# Side-chain replacements in a nanobody against a Helicobacter rhodanese domain protein

The target was a rhodanese domain-containing protein from Helicobacter, and the sequence used may represent a single domain of it. The binding site comprised two helical stretches and their adjoining loops, a surface on which leucines lay among polar and acidic side chains.

Target sequence: MQYYGKNYKSLAKAVYKEDLKDILENEEWICVDIRMPEDFRRGHLRGARNITTQEELQEVLNQDKKILINCYLGHSASLLGTDLVEAGYLNIYYLDEAVANCL

The binder was a nanobody (VHH) of 122 residues.

Starting sequence: DVQLVESGGGLVQPGGSLRLSCAASGFTVNSRLMGWFRQAPGKEREFIGAIFPRSGIPFYAVSVKGRFTISRDNSKNTLYLQMNSLRPEDTAVYYCAAVVGKGGMLPGKLYWGQGTLVTVSS

All structures and binding effects described here were computed, not measured. Residues are numbered sequentially along each chain, without an antibody numbering scheme.

In the starting model, the binder's CDR2 loop lay against target Leu57 and the helix running through Leu79 to Glu86. Framework residues met target Thr52, Thr53 and Gln54, while Met105 of CDR3 touched target Ala87 and Tyr89. Each variant was made from the best design so far, called the working design, and compared with it.

## 1. S55I

The CDR2 replacement S55I was predicted to impair binding. Binder Ser55 had rested against target Leu79 and Leu80 and hydrogen-bonded to Asp83 through both backbone and side chain. The variant could not be placed reliably on the target. Isoleucine might seem suited to the neighboring leucines, but its bulk and lack of a hydroxyl probably disturbed the pairing with Asp83.

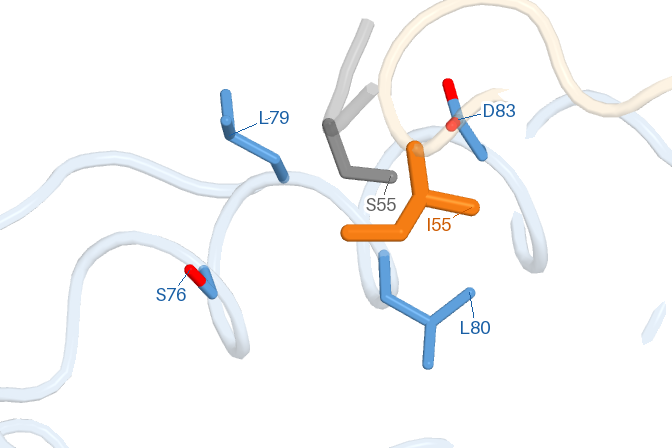
S55I, with the old side chain in gray, the new one in orange, and target Ser76, Leu79, Leu80 and Asp83 in blue. In every panel, a dashed line is a polar contact in that particular model; some don't hold up in repeat predictions, and the text doesn't count them.

## 2. F59G

Predicted binding was impaired by F59G, also in CDR2. The ring of binder Phe59 had covered target Thr53, Gln54 and Leu57, and without it the model gave no dependable binding arrangement. Glycine presumably left that surface uncovered and made the backbone more flexible.

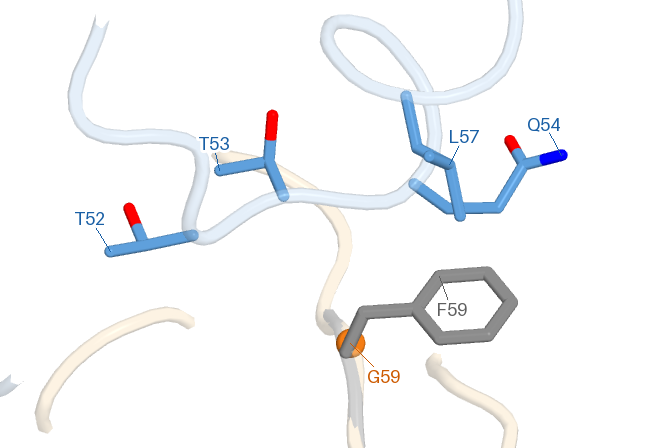
F59G, laid onto the earlier design's pose, beside target Thr52, Thr53, Gln54 and Leu57.

## 3. F52N

The F52N variant was predicted to bind less well than the working design. Phe52 of CDR2 had nestled among target Leu57, Leu80, Asp83 and Leu84, whereas the variant's position was uncertain. A small polar amide was probably a poor match for this largely hydrophobic patch.

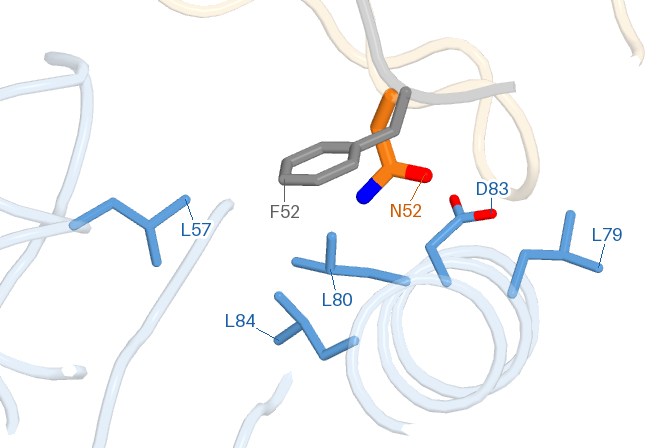
F52N, superimposed on the earlier design's pose, with target Leu57, Leu79, Leu80, Asp83 and Leu84.

## 4. F52L

Leucine at the same position, F52L, was predicted to impair binding. No well-defined complex emerged to replace the contacts of binder Phe52 with the target leucines. Since leucine is itself nonpolar, hydrophobicity alone appeared insufficient, and the size or flat shape of the ring may have mattered.

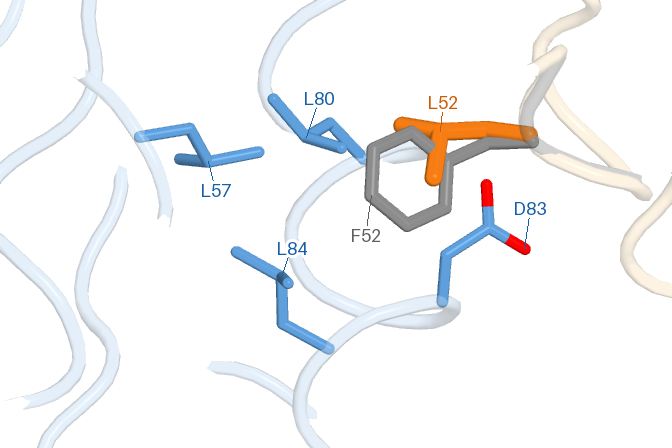
F52L, placed in the earlier design's pose, among target Leu57, Leu80, Asp83 and Leu84.

## 5. F59W

Enlarging an aromatic side chain with F59W impaired computed binding. Binder Phe59 had fitted against target Thr53, Gln54 and Leu57, but the tryptophan variant had no trustworthy placement. The larger indole may not have fitted so close to the backbone hydrogen bond between binder Tyr60 and target Gln54.

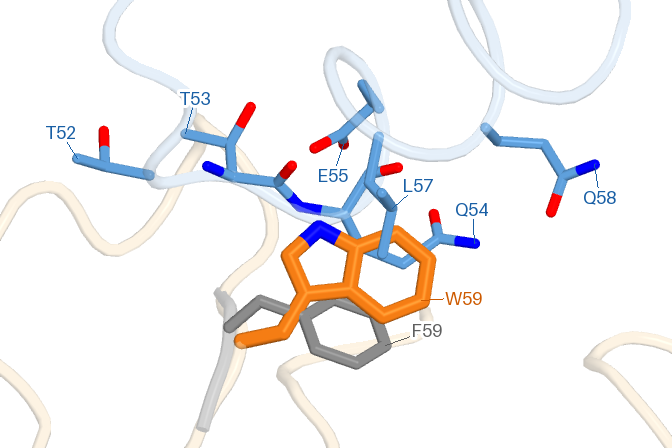
F59W, overlaid on the earlier design's pose, near target Thr53, Gln54, Glu55, Leu57 and Gln58.

## 6. F52P

The replacement F52P was predicted to impair binding. It removed the binder's ring from the patch around target Leu80 and Leu84 and left the docking unresolved. Proline also restricts the backbone and lacks an amide hydrogen, so it could have distorted CDR2.

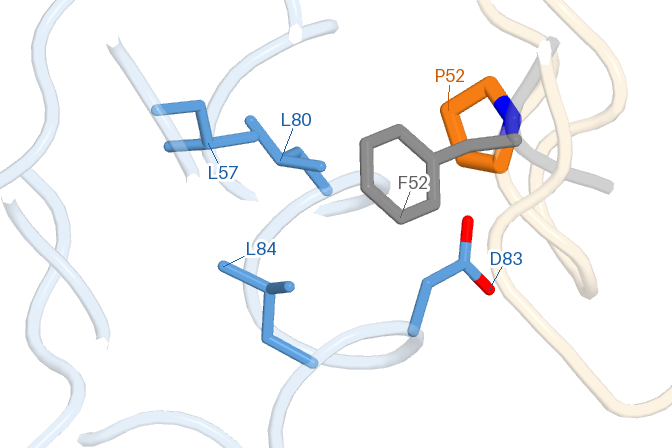
F52P beside target Leu57, Leu80, Asp83 and Leu84.

## 7. F52D

With F52D, modelled binding was impaired. The hydrophobic contacts of binder Phe52 gave way to an ill-defined complex. A carboxylate would be costly to bury among leucines and might also be repelled by target Asp83. The starting sequence remained the working design.

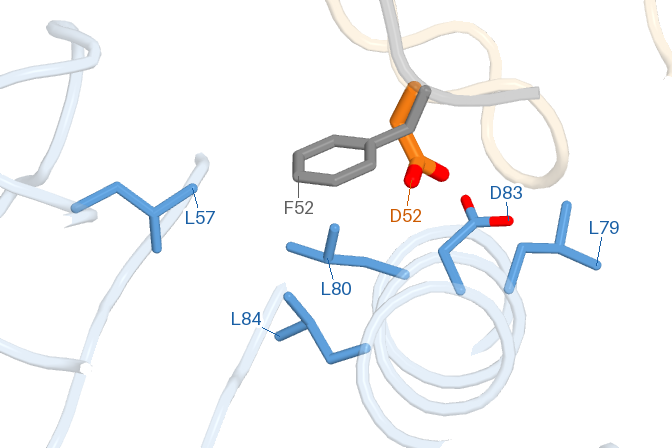
F52D, laid onto the earlier design's pose, with target Leu57, Leu79, Leu80, Asp83 and Leu84.

## 8. P107E

In CDR3, P107E was predicted to improve binding greatly. Binder Pro107 had made no consistent contact, whereas Glu107 formed a hydrogen bond with target Tyr89, whose hydroxyl is a natural partner for a carboxylate.

Contacts also changed elsewhere. Binder Gly103 gained a backbone-to-backbone hydrogen bond with target Ala87, and binder Phe59 reached target Ile51, while binder Met105 lost its contacts with Ala87 and Tyr89. This pattern suggested that CDR3 had settled differently, although the effect of adding glutamate could not be separated from that of removing proline. P107E was carried forward.

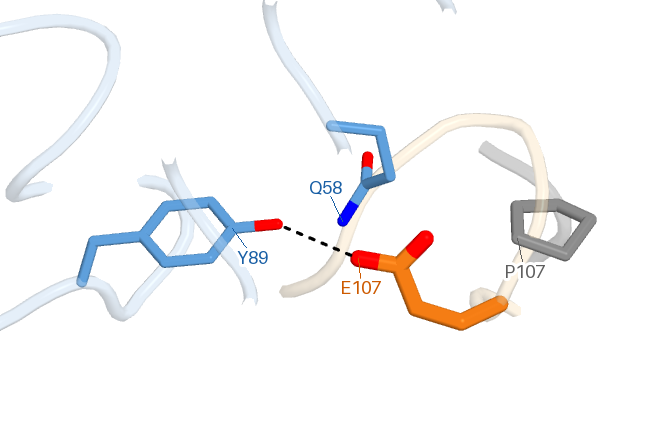
P107E with target Gln58 and Tyr89.

## 9. P58V

The CDR2 replacement P58V improved predicted binding. Neither proline nor valine touched the target consistently, and the only other change was a lost packing contact between binder Lys65 and target Thr52, so the contacts did not explain the gain. Valine favors an extended backbone and may have better supported the binder's neighboring Ile57 and Phe59. The working design now carried P58V/P107E.

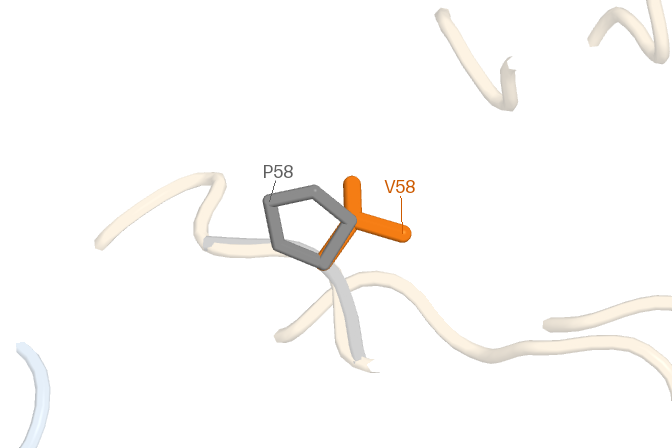
P58V, with no target residue near enough to be drawn.

## 10. K102M

Predicted binding was essentially unchanged by K102M in CDR3. Both lysine and methionine lay against target Ala87, which suggested that a long, flexible side chain could supply this contact with or without a charge. The working design kept Lys102.

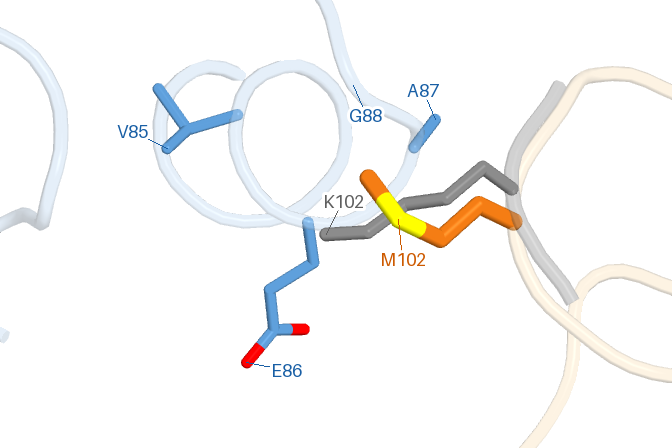
K102M alongside target Val85, Glu86, Ala87 and Gly88.

## 11. R54K

Exchanging basic residues in CDR2 with R54K left computed binding about the same. Binder Arg54 had touched target Thr82 and Asp83, with a backbone hydrogen bond to Asp83 and a salt bridge to Glu86. Lysine preserved all but the Thr82 contact, which apparently contributed little. Arg54 stayed in the working design.

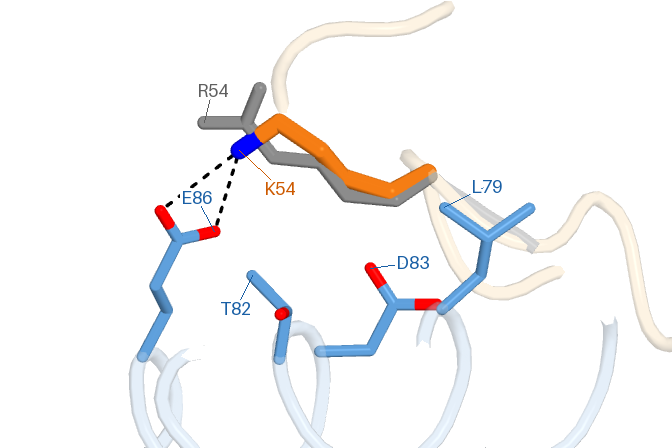
R54K near target Leu79, Thr82, Asp83 and Glu86.

## 12. R54I

A branched nonpolar residue at the same position, R54I, was predicted to improve binding. Binder Ile54 gave up the salt bridge to target Glu86 and the contact with Thr82. It kept the packing and backbone hydrogen bond at Asp83 and added a contact with Leu79.

An exposed salt bridge often yields little net energy, because both partners are already well solvated by water. Covering Leu79 with a less flexible, hydrophobic side chain was plausibly worth more. The working design became R54I/P58V/P107E.

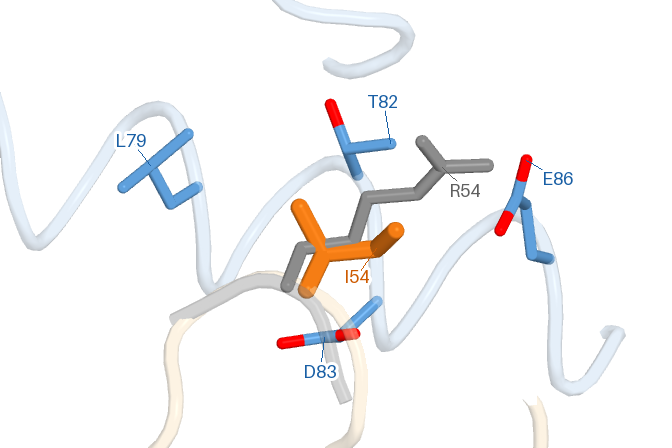
R54I with target Leu79, Thr82, Asp83 and Glu86.

## 13. G103L

Adding a side chain in CDR3 through G103L was predicted to impair binding. Binder Leu103 touched target Glu86 and Ala87, but the backbone hydrogen bond that glycine had made with Ala87 disappeared. So did the hydrogen bonds from binder Lys102 to the target Glu86 backbone and from binder Glu107 to target Tyr89, along with the contact between binder Phe59 and target Ile51. Glycine probably allowed a close approach of the loop that leucine obstructed, and it was retained.

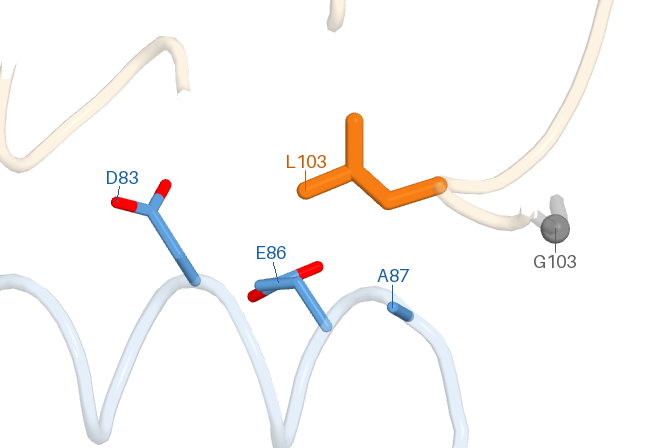
G103L, with the old binder laid onto the new pose, beside target Asp83, Glu86 and Ala87.

## 14. V58T

Modelled binding was impaired by V58T. Neither residue engaged the target steadily, but the adjacent binder Phe59 lost its contact with target Leu80. Threonine resembles valine in shape, with a hydroxyl in place of a methyl group, so the nonpolar character of Val58 may have helped to position the neighboring ring. Val58 was kept.

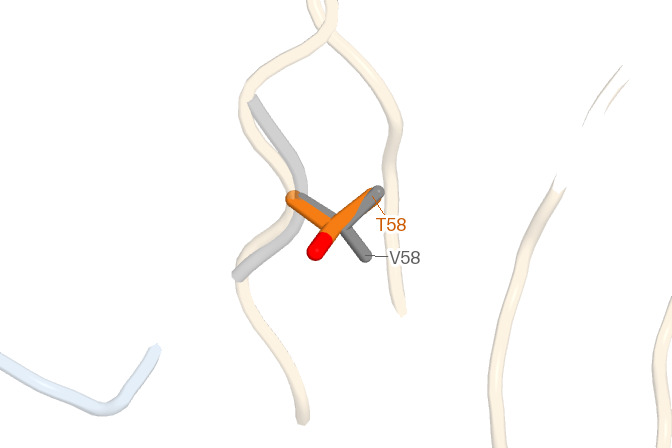
V58T, with no target residue within drawing distance.

## 15. I54T

The replacement I54T was predicted to impair binding. Binder Thr54 still touched target Leu79 and kept the backbone hydrogen bond to Asp83, while its side chain now hydrogen-bonded to Asp83 in place of simple packing. The added bond apparently did not repay the loss of nonpolar surface and the cost of stripping water from the hydroxyl. Ile54 remained.

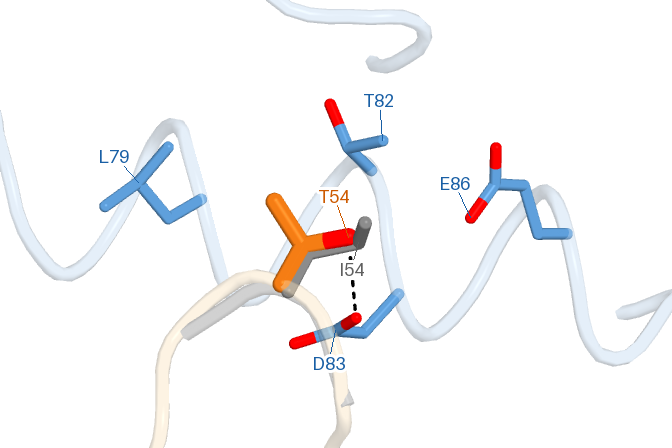
I54T next to target Leu79, Thr82, Asp83 and Glu86.

## 16. F52M

The F52M replacement was predicted to impair binding severely. Binder Phe52 had still occupied the patch formed by target Leu57, Leu80, Asp83 and Leu84, and with methionine no convincing complex was obtained. As with leucine, a nonpolar chain seemed unable to stand in for the rigid ring, even in a design with better predicted binding. Phe52 was retained.

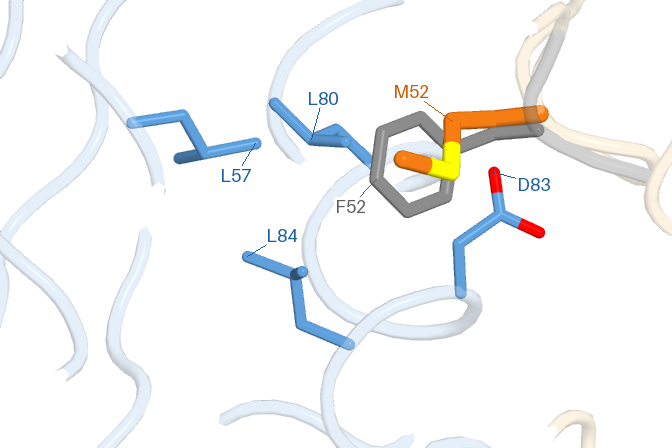
F52M among target Leu57, Leu80, Asp83 and Leu84.

## 17. F59V

Computed binding was greatly impaired by F59V. In the working design, Phe59 spanned target Ile51, Thr53, Gln54, Leu57 and Leu80, whereas the variant could not be positioned with any assurance. Valine was probably too short to bridge this surface, and the replacement was not adopted.

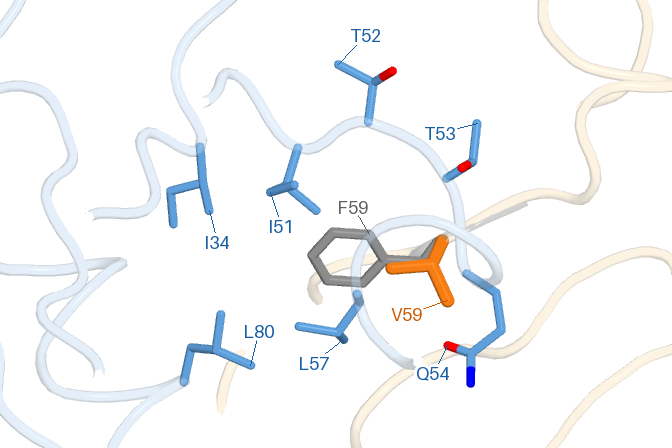
F59V with target Ile34, Ile51, Thr52, Thr53, Gln54, Leu57 and Leu80.

## The final design and what the target favors

The highest-ranked design in the series carried R54I/P58V/P107E and was predicted to bind far better than the starting nanobody. Its interface was modelled with confidence.

Final sequence: DVQLVESGGGLVQPGGSLRLSCAASGFTVNSRLMGWFRQAPGKEREFIGAIFPISGIVFYAVSVKGRFTISRDNSKNTLYLQMNSLRPEDTAVYYCAAVVGKGGMLEGKLYWGQGTLVTVSS

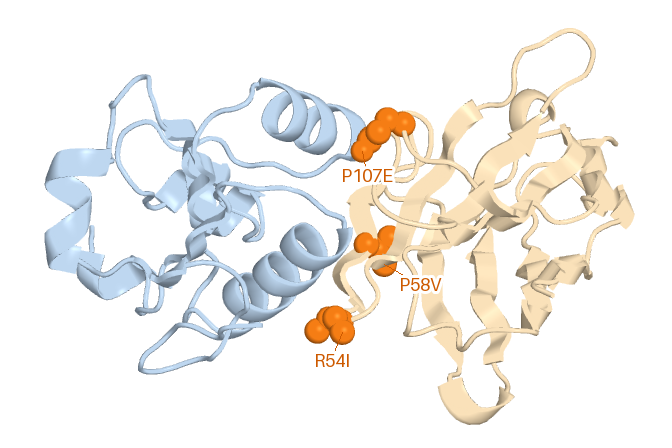
The whole final complex, with the target in pale blue, the binder in pale orange and the side chains that differ from the start as orange spheres.

The predictions favored phenylalanine at binder positions 52 and 59, covering the target's hydrophobic surface around Leu57, Leu80 and Leu84. Every alternative tried at either position impaired predicted binding. Beside this core, target Asp83 accepted hydrogen bonds from the CDR2 backbone and from binder Ser55, where the small hydroxyl side chain was preferred to isoleucine. At position 54, isoleucine against target Leu79 was favored over a salt bridge or an extra hydrogen bond. Framework contacts with target Thr52 to Glu55 flanked the core, but those binder positions were not varied.

In CDR3, the models favored glycine at position 103, with its backbone bonded to target Ala87, and glutamate at 107, which in the final complex hydrogen-bonded to target Gln58 and Tyr89. Position 102 accepted either lysine or methionine. In CDR2, valine was the best residue tried at 58 despite making no steady contact.

The predictions argued against replacing either phenylalanine, adding bulk at 55 or 103, placing threonine at 54 or 58, or keeping proline at 58 or 107.